The target is a DUF995 domain-containing protein from Phyllobacterium; the sequence may be one domain of it.
Target sequence: MAQDASWPTVTEEDLRKAITGTTLTGEVKAEPPFNFSEFLASDGKSRGKMIECCKPEQVVTKGMSYAGEWTLEKDSLCLTYEGEEQKICWRLQVKGDRFRMVDHQFGRVGEGQIRPGNPDNL
Starting design, a minibinder of 68 residues: MSDEELRELLKDLEEVVENSDKVVDVAKGFRKVWRKYGLNELADEIKGNIETLSIIIKIIRELRKKFQ

Structure prediction before any mutation:
Amino acid sequence: MAQDASWPTVTEEDLRKAITGTTLTGEVKAEPPFNFSEFLASDGKSRGKMIECCKPEQVVTKGMSYAGEWTLEKDSLCLTYEGEEQKICWRLQVKGDRFRMVDHQFGRVGEGQIRPGNPDNL
Amino acid sequence: MSDEELRELLKDLEEVVENSDKVVDVAKGFRKVWRKYGLNELADEIKGNIETLSIIIKIIRELRKKFQ
């Protein structure tokens, strides 16, 4: 996919329409990087799998499960993971069926595909 | 810590990963292992978030390569 010079920051309502009831499947460029698939249910619950190695298609079969609750704050996706008290927020950019996760300090820290529904049965 | 103690620590951490299907359970297991070896500050710092656990798992795998 070609990279545009910039992706627009969408409104909270547009972001909600784009990602509610979808599965975000992608990679976080952390140290180390990891792959994930995460279903954002319409009731505000999130469920996912992650693996710090391997190809993206192995996330569901070999990954570790995690869960939490998600909310939106303006253009940011915020998650409170099971076992944690504090939420973690990322600015989320969307274009078509693609997303980018943006950190204020480090820029684009993740990216992937927005897949309708819960195709990985998370 | 001696090399033998470090190898035992790494084996215990690997067993936590092998026996856990959920990220939050890996975090609980790692806390118990760190406390077993007297590393209470590290145990108190471990959180259940995915990025922290990914970093620790990567470190364990790199150390395993060195001690094979």
Every structure and every binding effect described here is a computer prediction, not a laboratory measurement.

## Trial 1: position 47

Q: The first mutation is lysine 47 to leucine, in the binder's loop just before helix 4. How does it fare against the starting design?

A: It is disfavored by the calculation, so the starting design remains the best design so far. The original Lys47 lies against the target's Glu84, a positive side chain beside a negative one. Leucine has no charge to offer that glutamate, which probably explains the loss. The model gives no reliable placement for the new side chain, so its own contacts stay unknown.

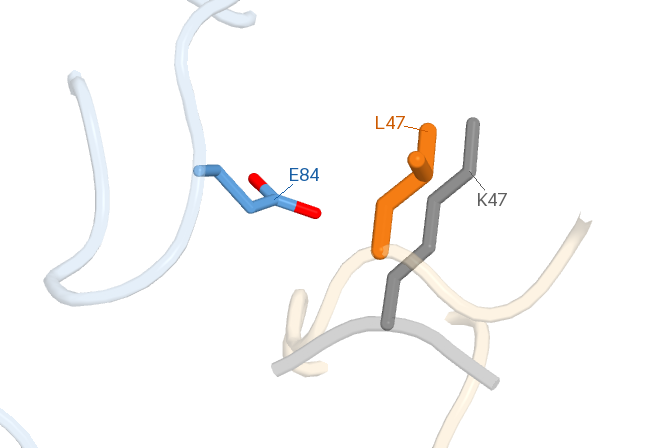
Lysine 47 to leucine beside the target's Glu84, with the old side chain in gray, the new one in orange and the target in blue. Dashes in these pictures mark polar contacts in a single prediction; the text counts only contacts that most of the models share.

## Trial 2: positions 48 and 57

Q: Two mutations now enter the starting design together: glycine 48 to arginine, in the same loop, and isoleucine 57 to arginine, on helix 4. What does the pair do?

A: The double mutant scores below the best design so far, and neither mutation is kept. In the parent, the backbone of Gly48 hydrogen-bonds to the target's Glu84, while Ile57 packs against the target's Glu52. Arginine could in principle pair with either acid, but the prediction doesn't settle on a dependable pose that would show it doing so. One possible reason for the result is bulk at position 48, where glycine has no side chain at all. The trial can't say which mutation does the harm.

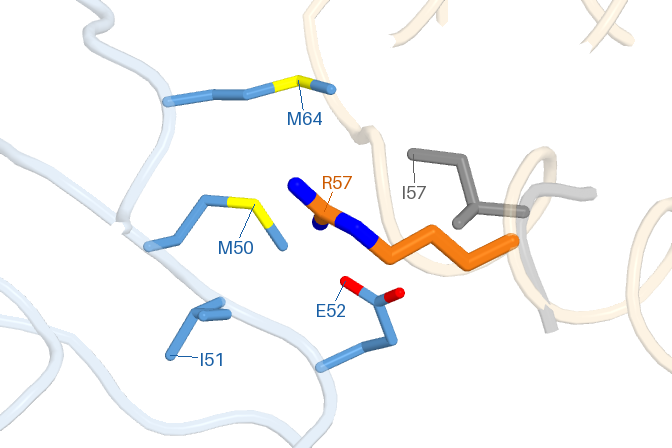
Isoleucine 57 to arginine, laid onto the earlier design's pose, with the target's Met50, Ile51, Glu52 and Met64.

## Trial 3: positions 21 and 47

Q: What if aspartate 21 to glutamate, in the loop before helix 2, is combined with lysine 47 to leucine on the starting design?

A: The calculation disfavors this pair too, and the best design so far is unchanged. Asp21 meets the target through its backbone, which hydrogen-bonds with the backbone of the target's Ser65. Glutamate keeps the negative charge and adds length, so the chemistry changes little there. Leucine 47 was already disfavored alone, again perhaps because it gives up a positive charge near the target's Glu84. Whether glutamate 21 adds to the penalty is unresolved, as the modelled interface is uncertain.

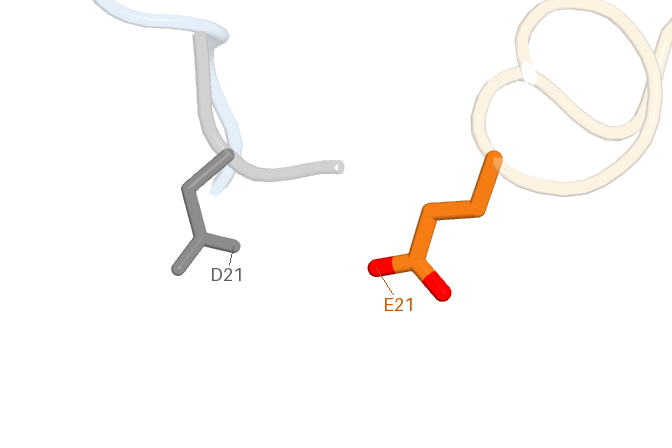
Aspartate 21 to glutamate, laid onto the earlier design's pose, with no target residue close enough to be drawn.

## Trial 4: positions 17, 21 and 47

Q: Three mutations come next on the starting design: valine 17 to alanine on helix 1, aspartate 21 to asparagine, and lysine 47 to tyrosine. Where does the triple mutant land?

A: It scores below the best design so far, which stays as it was. In the parent, Val17 makes only slight contact with the target's Met64, Asp21 holds its backbone hydrogen bond with the target's Ser65, and Lys47 sits against the target's Glu84. Tyrosine is large but uncharged, so the loss of lysine's positive charge beside Glu84 is a plausible contributor. The three effects can't be separated, and the new contacts aren't predicted with any certainty.

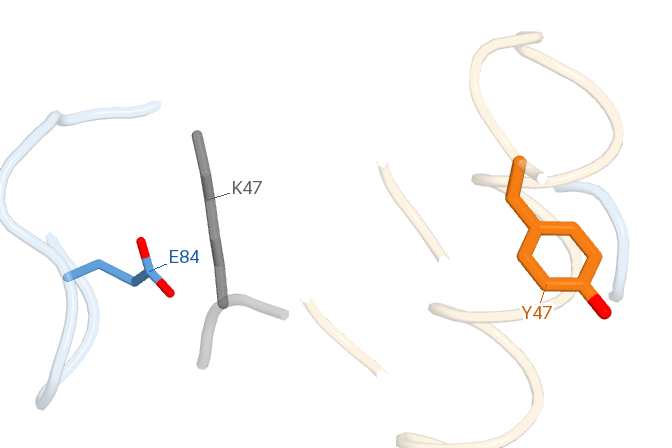
Lysine 47 to tyrosine, laid onto the earlier design's pose, with the target's Glu84.

## Trial 5: position 55

Q: Isoleucine 55 to arginine is a single mutation on helix 4 of the starting design. Is it an improvement?

A: No, it is disfavored by the calculation and isn't carried forward. Ile55 packs on the target's Pro32, one apolar side chain against another. Arginine brings a charge to that greasy contact, which likely suits it poorly. The target's Glu31 and Glu52 are nearby, but no trustworthy pose shows the arginine reaching either.

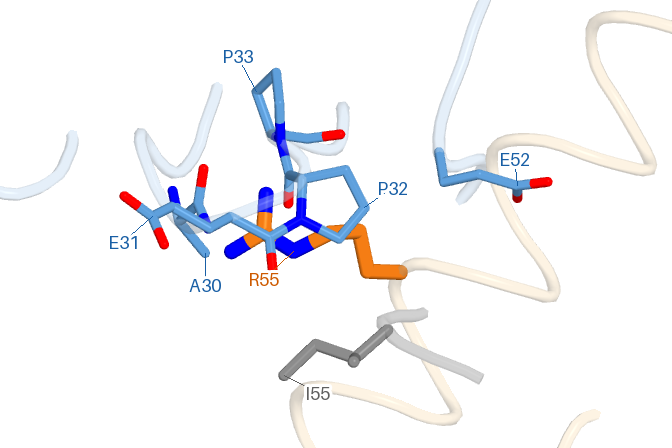
Isoleucine 55 to arginine, laid onto the earlier design's pose, with the target's Ala30, Glu31, Pro32, Pro33 and Glu52.

## Trial 6: position 48

Q: Glycine 48 to asparagine is tested alone on the starting design. What does it do?

A: The mutant scores below the best design so far, so glycine stays. The backbone at this position hydrogen-bonds to the target's Glu84, and glycine makes that contact with nothing projecting from it. Asparagine adds a fairly bulky polar side chain, which may crowd the loop. With the new pose unreliable, it is unclear whether the hydrogen bond survives.

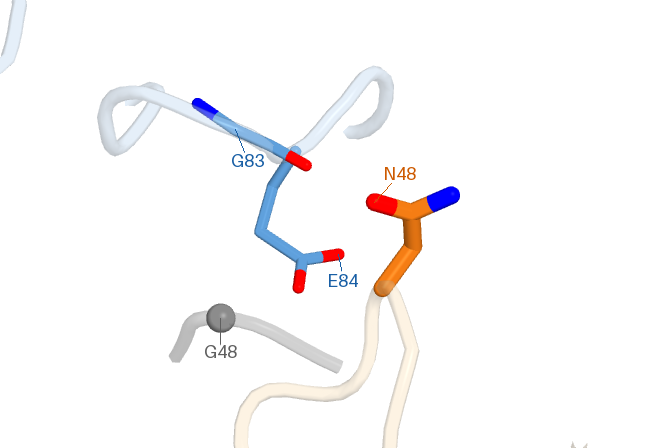
Glycine 48 to asparagine, laid onto the earlier design's pose, with the target's Gly83 and Glu84.

## Trial 7: positions 26, 47 and 61

Q: How does the starting design respond to valine 26 to tyrosine on helix 2, lysine 47 to serine in the loop, and arginine 61 to tyrosine on helix 4, all at once?

A: This combination is disfavored as well, leaving the starting design in place. Val26 packs on the target's Met64, Lys47 on the target's Glu84, and Arg61 forms a salt bridge with the target's Glu52. Two positive side chains facing target acids are gone, and that loss of charge may be the main cost. The trial doesn't isolate any of the three, and the model is unsure how the mutant sits.

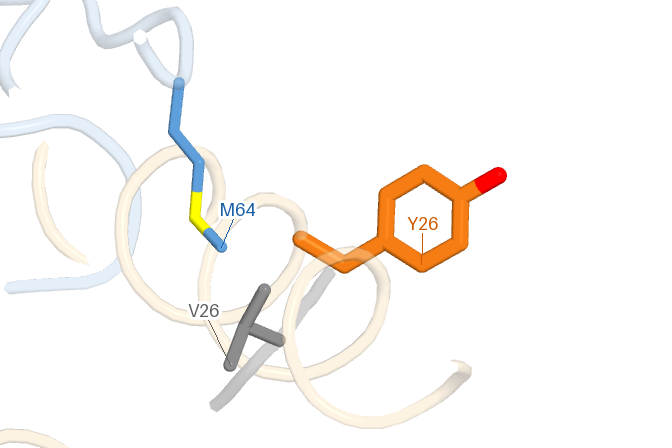
Valine 26 to tyrosine, laid onto the earlier design's pose, with the target's Met64.

## Trial 8: position 50

Q: Isoleucine 50 to tyrosine changes one residue near the start of helix 4. What follows?

A: The mutation is strongly favored by the calculation, and the design with Tyr50 becomes the best design so far. Ile50 packed on the target's Phe34, Met50, Tyr66 and Tyr81; Tyr50 instead packs on the target's Val28, Met50 and Trp90. The whole binder shifts, so Val17 now packs on the target's Val59 and Val60, and the backbone of Glu18 hydrogen-bonds to the target's Lys62, while Lys58 leaves the target's Pro32. A large aromatic side chain plausibly suits a patch containing a tryptophan, though the shift may matter as much.

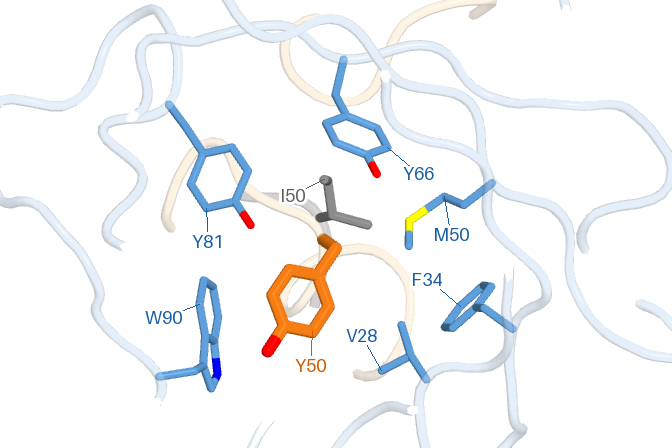
Isoleucine 50 to tyrosine, with the target's Val28, Phe34, Met50, Tyr66, Tyr81 and Trp90.

## Trial 9: positions 49, 54 and 58

Q: Onto the design with Tyr50 go asparagine 49 to alanine, serine 54 to methionine, and lysine 58 to glutamate. Does the trio help?

A: It scores far below the best design so far, and all three are dropped. Before the change, Asn49 only grazes the target's Ile88, Ser54 lightly touches the target's Ala30, Glu31, Pro32 and Phe34, and Lys58 has no lasting contact. Turning a positive residue negative near the target's Glu31 could cause repulsion, but that is a guess about one mutation of three. The previous contacts are too weak to account for so large a drop, and the mutant's pose is not dependable.

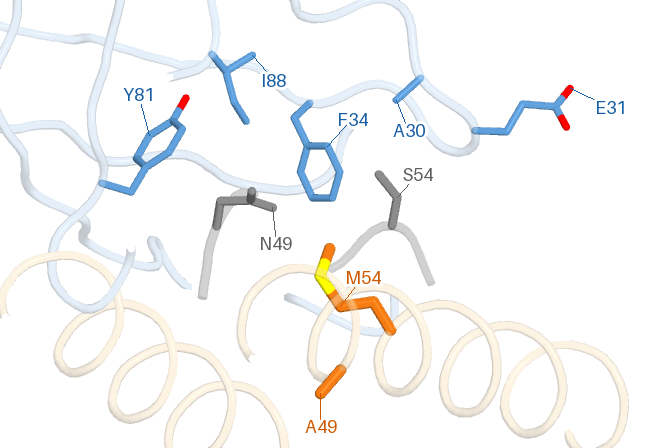
Serine 54 to methionine and asparagine 49 to alanine, laid onto the earlier design's pose, with the target's Ala30, Glu31, Phe34, Tyr81 and Ile88.

## Trial 10: positions 47 and 50

Q: The next pair on the Tyr50 design is lysine 47 to glutamine and tyrosine 50 to histidine. What is the verdict?

A: The pair is strongly disfavored, so Lys47 and Tyr50 stay. His50 packs on the target's Phe34, Met50 and Tyr66 and hydrogen-bonds to the target's Tyr81, giving up Val28 and Trp90. Gln47 makes only light contact with the target's Glu84, Gln86 and Ile88, much as Lys47 did with Glu84. The binder moves again: Glu51 and Lys58 gain contact with the target's Phe34 and Pro32, but Val17 loses Val59 and Val60, and Glu18 loses Lys62. Histidine's polarity may fit this largely apolar pocket poorly, even with a new hydrogen bond.

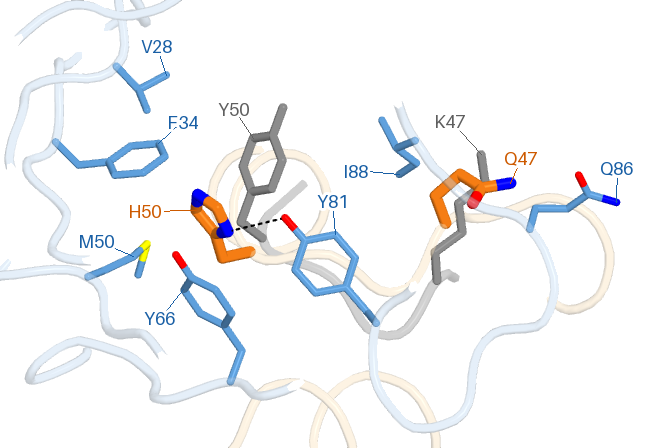
Tyrosine 50 to histidine and lysine 47 to glutamine, with the target's Val28, Phe34, Met50, Tyr66, Tyr81, Gln86 and Ile88.

## Trial 11: positions 50, 53 and 57

Q: Histidine returns at position 50 in place of tyrosine, now with leucine 53 to lysine and isoleucine 57 to valine, all on helix 4. How does this version compare?

A: It scores far below the best design so far, which still carries Tyr50. His50 only brushes the target's Phe34, Ile88 and Trp90. Lys53 still packs on the target's Phe34 and Met50 and adds Tyr66, while Val57 keeps Pro32, Phe34 and Glu52 but loses Val59 and Val60. Val17 and Ile60 also lose their packing on that valine pair. Placing polar or charged side chains among apolar target residues is a likely handicap, though the share of each mutation is unknown.

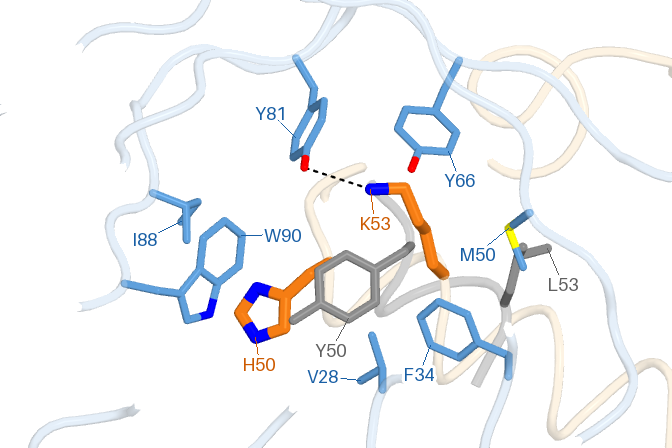
Tyrosine 50 to histidine and leucine 53 to lysine, with the target's Val28, Phe34, Met50, Tyr66, Tyr81, Ile88 and Trp90.

## Trial 12: positions 50, 51 and 54

Q: Tyrosine 50 to proline, glutamate 51 to alanine, and serine 54 to methionine are made together on the Tyr50 design. Where does this leave the binder?

A: The combination is favored by the calculation, and all three mutations are carried forward. Pro50 packs on the target's Phe34, Met50, Tyr66 and Tyr81, the same four residues that Ile50 once met. Met54 turns serine's light touch into packing on the target's Ala30, Pro32, Phe34 and Glu52. Ala51 just grazes Phe34, and Ile57 gives up its contact there. More apolar surface against an apolar patch is a reasonable explanation, but the credit belongs to the set.

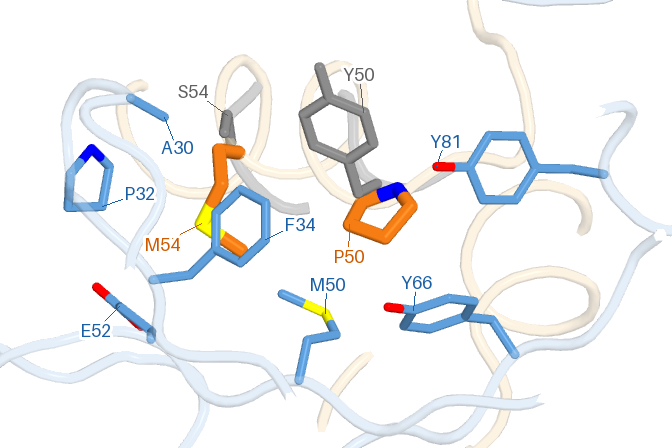
Tyrosine 50 to proline and serine 54 to methionine, with the target's Ala30, Pro32, Phe34, Met50, Glu52, Tyr66 and Tyr81.

## Trial 13: positions 24, 48 and 50

Q: The design with Pro50, Ala51 and Met54 now takes valine 24 to arginine on helix 2, glycine 48 to tryptophan, and proline 50 to lysine. What comes of it?

A: This trio is strongly disfavored, and none of it is kept. Val24 packs on the target's Glu82, the backbone of Gly48 hydrogen-bonds to the target's Glu84, and Pro50 fills the pocket of Phe34, Met50, Tyr66 and Tyr81. Lysine would put a charge into that apolar pocket, a probable source of trouble. Arg24 might have been expected to suit Glu82, but no reliable pose tests the idea, and the mutations can't be judged separately.

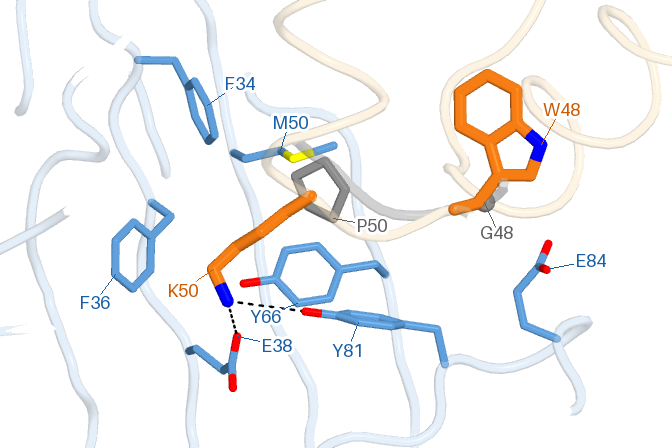
Proline 50 to lysine and glycine 48 to tryptophan, with the target's Phe34, Phe36, Glu38, Met50, Tyr66, Tyr81 and Glu84.

## Trial 14: position 57

Q: Isoleucine 57 to valine, seen earlier in a group, is now tried alone. Does it matter?

A: Hardly: the mutant scores level with the best design so far, and isoleucine is retained. Ile57 packs on the target's Pro32, Glu52, Val59 and Val60; Val57 keeps Pro32 and Val59, gains Phe34 and loses the other two. Leu53 also picks up the target's Met64. Both side chains are apolar and similar in size, which fits the near-equal result.

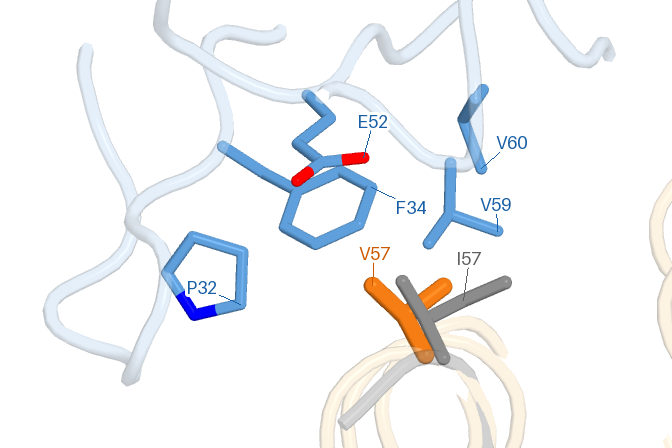
Isoleucine 57 to valine, with the target's Pro32, Phe34, Glu52, Val59 and Val60.

## Trial 15: positions 48 and 52

Q: Glycine 48 to alanine, in the loop, is paired with threonine 52 to serine, on helix 4. What does the calculation make of them?

A: The pair scores above the best design so far, so both mutations are carried forward. Ala48 keeps the backbone hydrogen bond to the target's Glu84 and also packs on that residue, as Lys47 now does. Position 52 has no lasting target contact before or after. Alanine's small side chain probably adds contact without crowding the loop, though serine 52 was never tested apart from it.

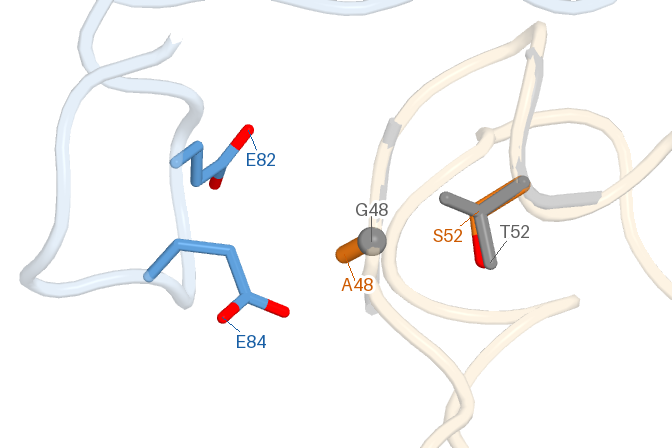
Glycine 48 to alanine and threonine 52 to serine, with the target's Glu82 and Glu84.

## Trial 16: positions 21, 23 and 57

Q: The last mutations are aspartate 21 to glutamine, valine 23 to asparagine, and isoleucine 57 to methionine. Do they improve on the design from trial 15?

A: They are strongly disfavored together, and the best design so far stands. Asp21 and Val23 both share backbone hydrogen bonds with the target's Ser65, and Val23 also packs on the target's Met64 and Tyr66. Polar asparagine is probably a poor replacement for valine against those side chains. Ile57's packing on Pro32, Glu52, Val59 and Val60 is also put at risk, but the uncertain pose leaves the blame undivided.

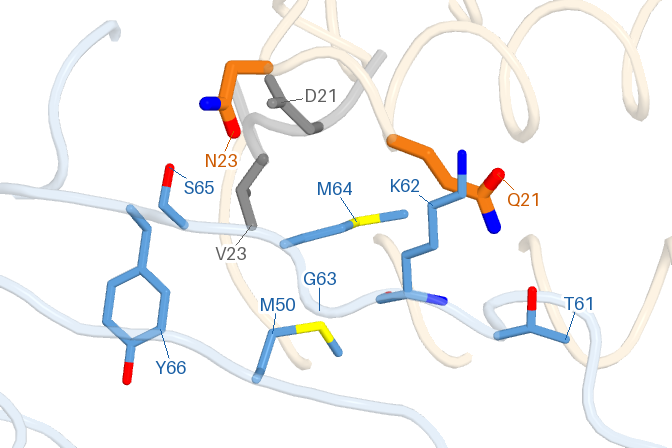
Aspartate 21 to glutamine and valine 23 to asparagine, laid onto the earlier design's pose, with the target's Met50, Thr61, Lys62, Gly63, Met64, Ser65 and Tyr66.

## The final design

Q: Which design ends up on top?

A: The design from trial 15 does, scoring far above the starting design. It carries Ala48, Pro50, Ala51, Ser52 and Met54.
Final design: MSDEELRELLKDLEEVVENSDKVVDVAKGFRKVWRKYGLNELADEIKANPASLMIIIKIIRELRKKFQ

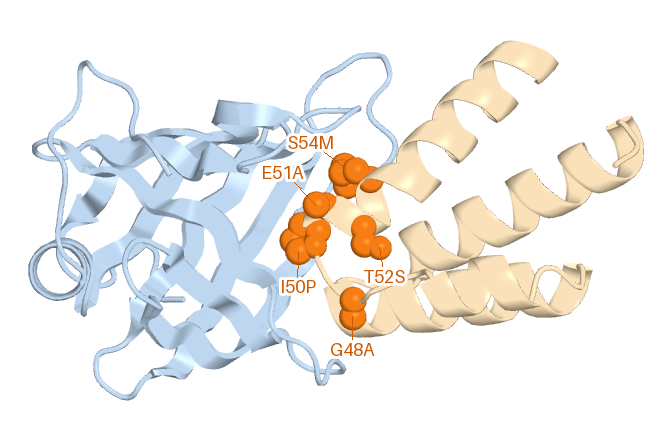
The whole final complex, with the target in pale blue, the binder in pale orange and the side chains that differ from the start as orange spheres.

## What this target wants

Q: What do the predictions favor in a binder for this site?

A: They favor an apolar face on helix 4. Position 50 meets the target's Phe34, Met50, Tyr66 and Tyr81: tyrosine beats isoleucine there on its own, proline does well within a favored set, and histidine and lysine appear only in disfavored ones. Met54 belongs to the final interface, but it has been in both a losing and a winning group. Position 57 accepts isoleucine or valine about equally. Arginine at 55 is disfavored on its own, at least in the starting design.

Q: And away from that face?

A: Near the target's Glu84, the predictions favor lysine at 47, since leucine alone is disfavored, and a small residue at 48, where asparagine alone is disfavored and alanine appears in a favored pair. Arg61 is modelled in salt bridges with the target's Glu52 and Glu57, so a positive charge seems worth keeping, although its replacement was tested only in a group. Asp21 and Val23 pair with the backbone of the target's Ser65, while Val23 and Val26 pack on its Met64; changes at these positions, too, were tried only in disfavored groups. What to avoid, on this evidence, is charge or polarity in the apolar pocket, bulk at position 48 and the loss of positive charge beside the target's acids.